Student: The target is the nitrogen regulatory protein PII from Saprospira: MNIVKSVKIEVILESIQVERFIEMLEEAGAHGYTLFGNISGKGQNGMLDHNCRAKIFANSYLFTICSEEVAQNILPQIALFLEDCSGSCFTSEVNHLKL
The starting binder is a nanobody, numbered sequentially along its chain: QVQLVESGGGLVQAGGSLRLSCAVSGRTDSIKAMGWFRQAPGKEREFVATIGLRFGTTLYADSVKGRFTISRDTAKNMVFLQMNSLKIEDTALYYCAVLLRLGPGLFRRPENVDYWGQGTQVTVSS

Predicted structure:
């Protein structure tokens, strides 16, 4: 059984930004992602997330699992991307069963 | 329209320090990030550092990490590059750069830059 320590990077961002974000992610060295398009939610940080029109600001959730080395290259670029748009990024250490 | 004026270049001995400044004027409300590129003689223009103007997020080229610091003064519309522990290979013409949007490649590619300054020369001697 081959279990590899990896980093899970999770991002919530505006759905209109997803294509551009995926392009950046792949250029930065990610070789895969899982996307959940047009998710719903409340309380997505700050005054902008409390707008009465929250339903018109569709968000997407995306994650990728990569090595720590790739994550160290990707994370600063995600942070800079989020300067230009609304979003959140979370990381966790995971055990990846590689077959 | 955005105008950029760099200053602070000069001649310095290896191991020394310099601080570059970039004054930004004109239509600054659409600027998303600013940064620095450099071009050594006979080489292509290369990325050095960038700073996002909303949250101050920074990104550095590996060759300058730990030695160079990008910062900004929003009250004065200025961006700075503090260069410490300078090496002979840091000798180059340093350009201030502006991005009006953050797209694929961010500041990794010169073709994504919307406005350039005129450049300020940094020369590191032994």
């Amino acid at each position: 059984m081959n279990i590899v320590k990896s980093v899970k990077i999770e991002v919530i961002l505006e759905s209109i930004q997803v294509e551009r974000f995926i392009e950046m992610l792949e250029e930065a060295g990610a070789h895969g992602y899982t996307l959940f398009g047009n998710i719903s939610g409340k309380g997505q940080n700050g005054m902008l997330d409390h707008n009465c029109r929250a339903k018109i600001f569709a968000n997407s959730y995306l994650f990728t699992i990569c090595s720590e080395e790739v994550a160290q290259n990707i994370l600063p670029q995600i942070a800079l991307f989020l300067e230009d748009c609304s979003g959140s990024c979370f990381t966790s250490e995971v055990n990846h069963l590689k077959l | 329209q955005v105008q950029l004026v760099e200053s602070g270049g000069g001649l310095v001995q290896a191991g020394g320090s310099l601080r570059l400044s970039c004054a930004v004027s004109g239509r600054t409300d659409s600027i998303k990030a600013m940064g620095w590129f450099r071009q050594a003689p006979g080489k292509e223009r290369e990325f050095v550092a960038t700073i996002g103007l909303r949250f101050g997020t920074t990104l550095y080229a590996d060759s300058v990490k730990g030695r160079f610091t990008i910062s900004r003064d929003t009250a004065k519309n200025m961006v700075f590059l503090q260069m410490n522990s300078l090496k002979i290979e840091d000798t180059a013409l340093y350009y201030c750069a502006v991005l009006l949007r953050l797209g694929p490649g961010l500041f990794r590619r010169p073709e994504n830059v919307d406005y350039w300054g005129q450049g300020t020369q940094v020369t590191v001697s032994s």
Where do they meet?

Tutor: On helical target residues from Glu19 to Ala28 and Pro76 to Glu83, plus Asp84 in a loop. The binder's CDR2 lies along the second stretch, CDR3 spans both, and CDR1 touches Asp84. Every structure and binding effect here is a computational judgment, not a measurement.

Student: The first step makes three binder substitutions: Leu59Ile, Arg101Ile and Pro104Leu. What happens?

Tutor: It ranks worse than the start. Leu59 originally rests against target Pro76 and Gln77, Arg101 grazes Asp84, and Pro104 meets Arg20 and Glu23. The variant has no reliable placement, so no single cause emerges.

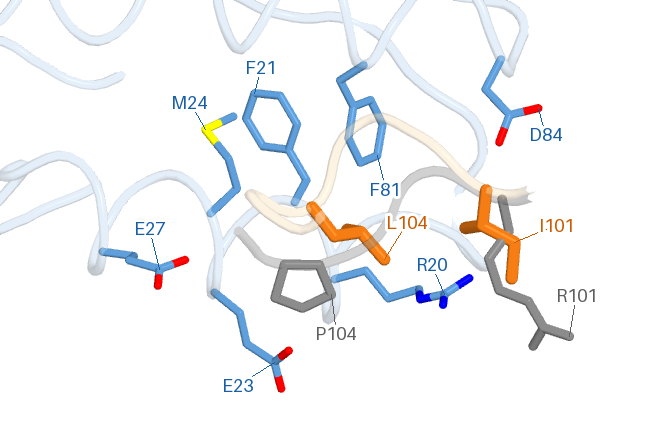
Pro104Leu and Arg101Ile near target Arg20, Glu23 and Asp84, with old side chains gray, new ones orange and target residues blue. Throughout, dashed lines are the polar contacts of just the one model drawn; the text counts only contacts that most of the models share.

Student: What about Arg54Ile, in CDR2?

Tutor: Predicted affinity falls. Arg54 hydrogen-bonds to target Glu83 through its backbone, which isoleucine could also do, so that contact doesn't explain why the pose becomes uncertain. Perhaps the positive charge suits this acidic patch.

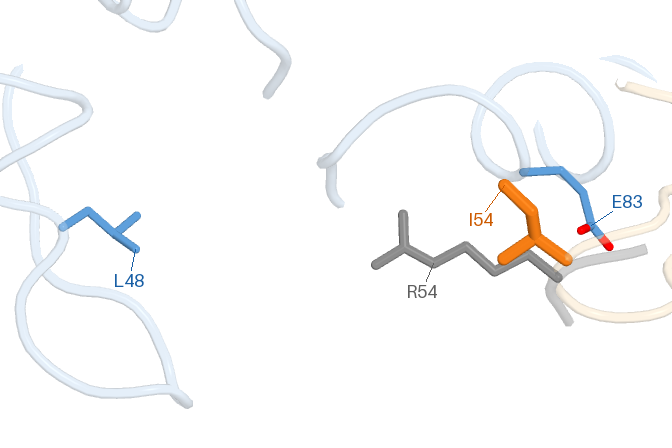
Arg54Ile with target Leu48 and Glu83.

Student: And Phe55Lys, Pro104Arg and Arg108Val together?

Tutor: This ranks better and becomes the running best. Lys55 keeps phenylalanine's packing and backbone bond with target Glu83, and adds a hydrogen bond to Leu82's backbone. Arg104 has no consistent partner in this pose, while Val108 only brushes Gln77, giving up arginine's hydrogen bond. Lysine plausibly suits the acidic surroundings, but the three share the credit.

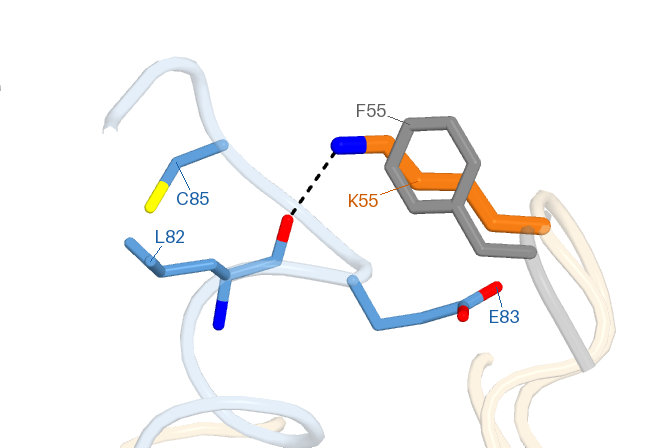
Phe55Lys beside target Leu82, Glu83 and Cys85.

Student: On that design, how do Gly52Tyr, Arg54His and Phe107Ile fare?

Tutor: They rank far worse, and the binder cannot be placed with confidence. In the running best, Gly52 lies just by target Leu80 and Glu83, Arg54 bonds to Glu83, and Phe107 covers Leu80 and Phe81. Tyrosine may crowd glycine's space, or isoleucine may fail to replace the ring.

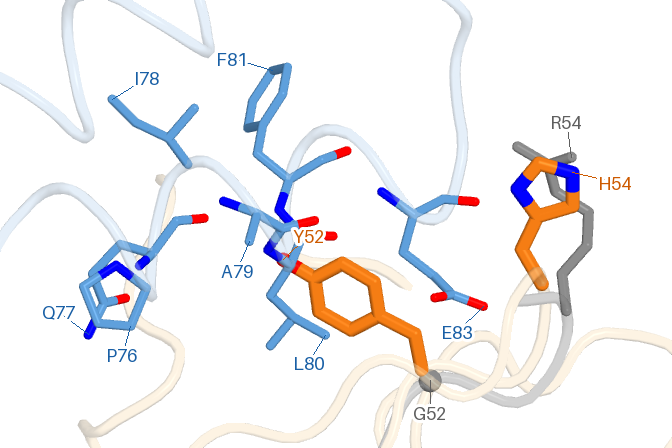
Arg54His and Gly52Tyr near target Leu80 and Glu83, with the variant laid onto the earlier pose.

Student: What does Thr57Val do in CDR2?

Tutor: By the model, it is less likely to bind. Valine keeps threonine's packing on target Ala79 and Leu80 and its backbone bond to Glu83. However, the hydroxyl's hydrogen bond and the packing against Glu83 both go, suggesting that valine leaves this glutamate too little side-chain contact.

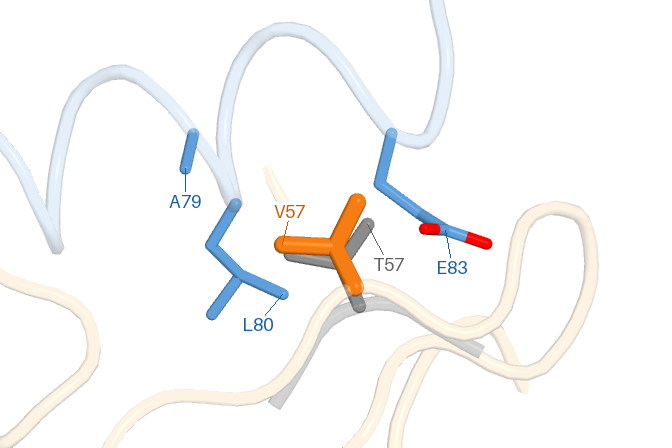
Thr57Val with target Ala79, Leu80 and Glu83.

Student: And Leu106Lys, in CDR3?

Tutor: Predicted affinity drops. Leu106 touches target Glu27, Ala28 and Gln77, with a backbone hydrogen bond to Glu27. Lysine keeps only the Glu27 packing and forms no salt bridge. Neighboring Phe107 also loses its bond to target Gln77 and its packing on Phe81, so the loop probably sits less well.

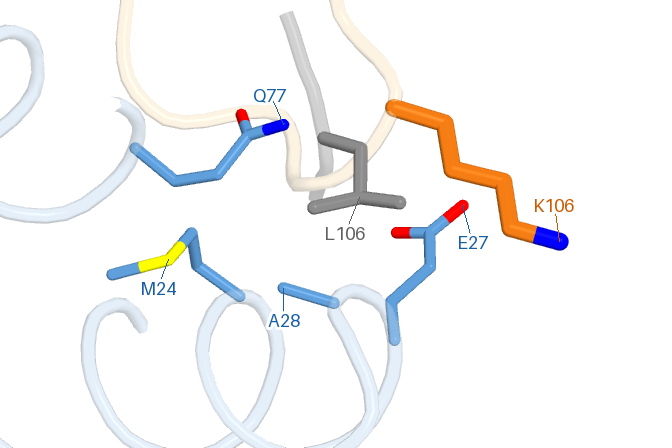
Leu106Lys among target Met24, Glu27, Ala28 and Gln77.

Student: What about Arg54Tyr, Lys55Val and Val108Tyr?

Tutor: The combination ranks worse, with no dependable pose. Arg54 and Lys55 both bond to and lean against target Glu83, whereas Val108 hardly reaches Gln77. Removing two positive charges beside an acid is a plausible cause, though the bulkier Tyr108 could contribute.

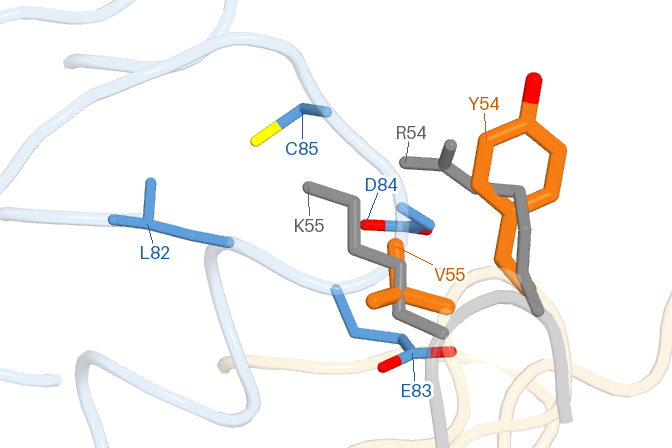
Arg54Tyr and Lys55Val near target Leu82, Glu83 and Asp84.

Student: How about Thr50Ile, Gly52Tyr and Leu106Ala?

Tutor: The model makes this far less likely to bind, and its placement is uncertain. Thr50 ordinarily presses on target Leu80, with Gly52 close by, and Leu106 lies against Glu27 and Ala28. Both variants carrying Tyr52 rank far worse, which suggests crowding without isolating it.

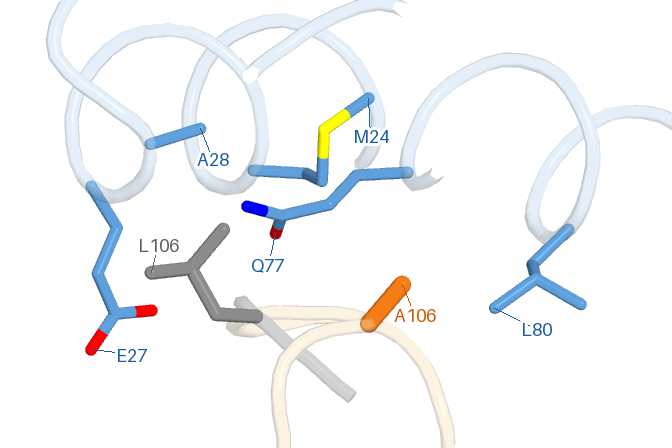
Leu106Ala near target Glu27, Ala28 and Gln77.

Student: And Leu53Trp, Leu106Ala and Val113Tyr?

Tutor: Predicted affinity rises sharply, making this the running best. Trp53 keeps the backbone bond to target Glu83. Ala106 retains its packing and backbone bond with Glu27 but releases Ala28 and Gln77. Position 113 has no lasting target contact before or after. Meanwhile, binder Lys32 gains hydrogen bonds to the backbones of target Leu80 and Phe81, although Lys55 loses its bond to Leu82. The loops may settle more favorably, but no one substitution can claim the gain.

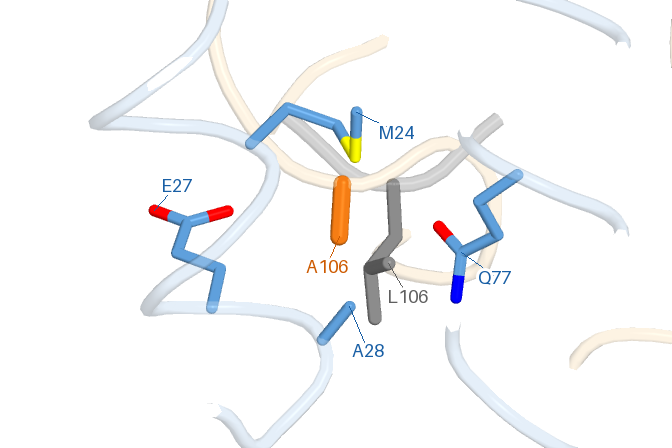
Leu106Ala with target Met24, Glu27, Ala28 and Gln77.

Student: What does Leu59Phe do to that design?

Tutor: It ranks far worse. Leucine fits against target Pro76 and Gln77; phenylalanine meets Pro76 and Leu80 instead, and the pose shifts. CDR3 picks up contacts, but binder Lys32 loses its bonds to the target's Leu80 and Phe81 backbones. The ring seems too bulky for the original fit.

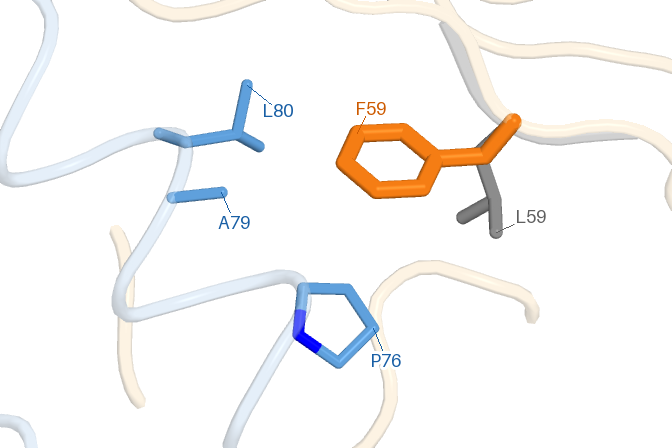
Leu59Phe near target Pro76, Ala79 and Leu80, with the old binder laid onto the new pose.

Student: And Lys55Arg, which keeps the charge?

Tutor: Predicted affinity falls. Arginine makes the same kinds of contact with target Glu83, so local contacts don't explain it. Elsewhere, binder Lys32 loses its bond to target Leu80, and Arg104 loses a salt bridge it has with target Glu19 in the running best. The broader side chain may nudge the whole interface.

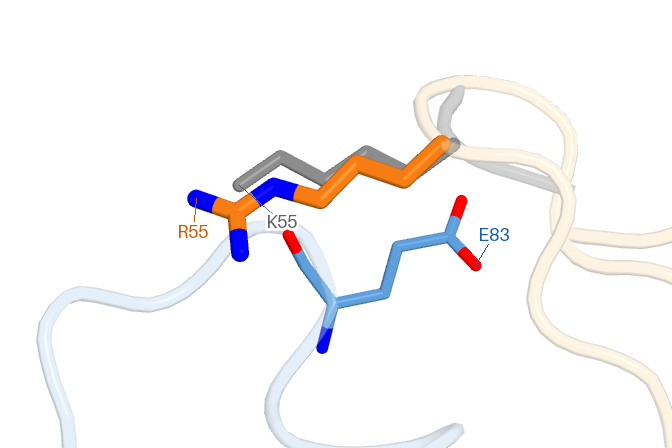
Lys55Arg beside target Glu83.

Student: How do Arg104Tyr, Gly105Tyr and Phe107Asp fare?

Tutor: They rank far worse, with no convincing pose. In the running best, Arg104 pairs with target Glu19 and Glu23, Gly105 skims Glu23, Met24 and Glu27, and Phe107 nestles against Met24, Gln77, Leu80 and Phe81. Lost salt bridges, added bulk and an acid on a hydrophobic patch could each hurt.

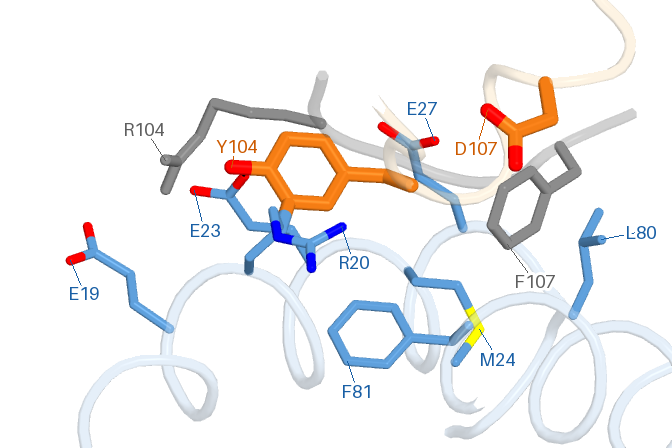
Arg104Tyr and Phe107Asp with target Glu19, Glu23, Met24, Leu80 and Phe81.

Student: What about Lys32Ile, Gly105Leu and Ala106Asn?

Tutor: Predicted affinity falls steeply. Ile32 still touches target Asp84, but lacks the amino group for lysine's salt bridge there and its bonds to the Leu80 and Phe81 backbones. Leu105 reaches target Arg20 and Phe81, and Asn106 hydrogen-bonds to Glu27 in place of alanine's backbone bond and packing. Losing lysine's network is a likely factor, though not separable from the rest.

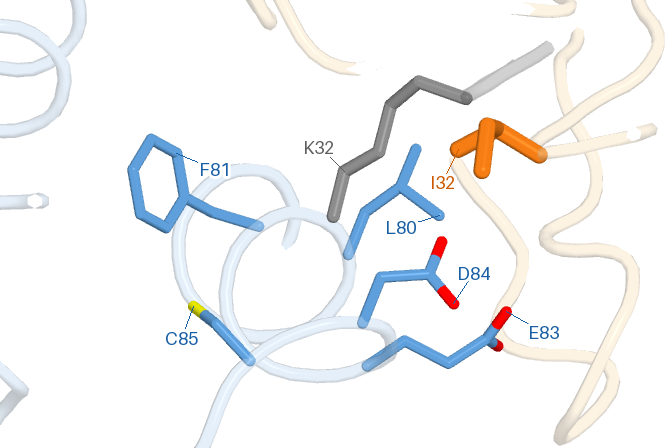
Lys32Ile near target Leu80, Phe81 and Asp84.

Student: And Ile51Met, Gly105Ile and Phe107Ile?

Tutor: This is much less likely to bind, by the model, which finds no trustworthy arrangement. Ile51 has only glancing contact with target Leu80. Isoleucine at 105 may crowd the helix around target Met24, while at 107 it may cover Leu80 and Phe81 less well than a ring.

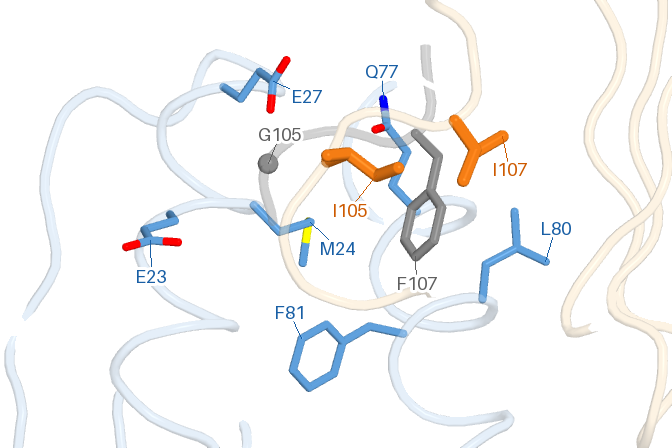
Phe107Ile and Gly105Ile near target Met24, Glu27, Leu80 and Phe81.

Student: What happens with Leu99Phe, in CDR3?

Tutor: It ranks better and is carried forward as the running best. Neither side chain keeps a regular contact with the target, but binder Ala33 now packs against target Leu80. The benefit is presumably indirect, perhaps through support for the binding loops.

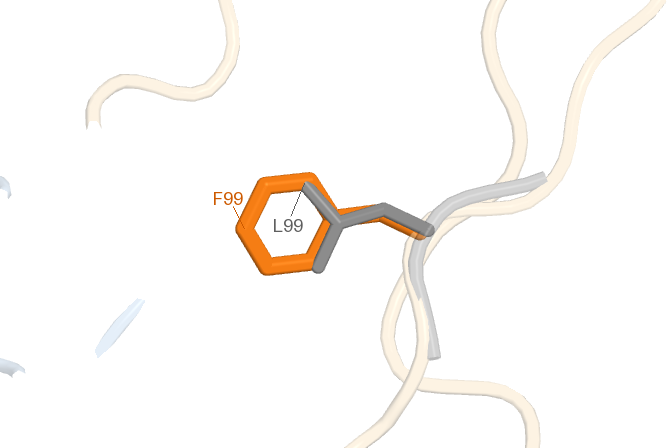
Leu99Phe, with no target residue close enough to be drawn.

Student: And Thr57Ile?

Tutor: Predicted affinity is about unchanged, so Thr57 stays. Isoleucine loses the hydroxyl bond to target Glu83 but keeps the backbone bond and packing on Ala79, Leu80 and Glu83. Valine, in an earlier design, loses that Glu83 packing, so the extra carbon may make up for the missing hydroxyl.

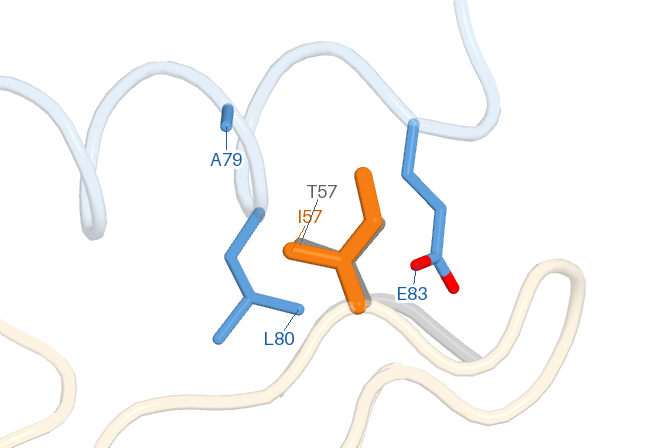
Thr57Ile with target Ala79, Leu80 and Glu83.

Student: Which design ranks best overall?

Tutor: The one carrying Leu53Trp, Phe55Lys, Leu99Phe, Pro104Arg, Leu106Ala, Arg108Val and Val113Tyr. It ranks far better than the start and has a confidently predicted interface: QVQLVESGGGLVQAGGSLRLSCAVSGRTDSIKAMGWFRQAPGKEREFVATIGWRKGTTLYADSVKGRFTISRDTAKNMVFLQMNSLKIEDTALYYCAVFLRLGRGAFVRPENYDYWGQGTQVTVSS

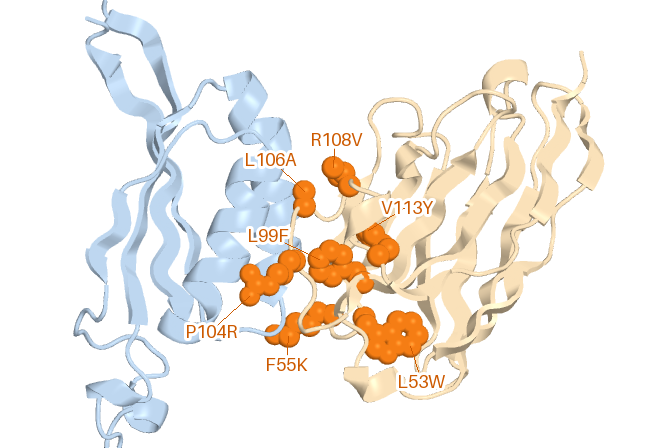
The whole final complex, with the target pale blue, the binder pale orange and side chains that differ from the start as orange spheres.

Student: So what does this target want from a binder?

Tutor: The predictions favor hydrophobic packing bordered by positive charges. Binder Phe107 covers target Met24, Leu80 and Phe81, while Ala33, Thr50 and Thr57 also meet Leu80. Around them, Lys32 pairs with target Asp84, Arg104 with Glu19 and Glu23, and Arg109 with Glu27. The CDR2 backbone holds target Glu83, with arginine favored at 54, lysine at 55, and threonine or isoleucine at 57. Leucine suits 59, alanine fits 106, and phenylalanine at 99 appears to help indirectly.

Taken singly, Ile54, Arg55, Val57, Phe59 and Lys106 all lower predicted affinity. The predictions also discourage enlarging Gly52 or Gly105 and replacing Lys32 or Phe107, though that evidence comes only from combined substitutions.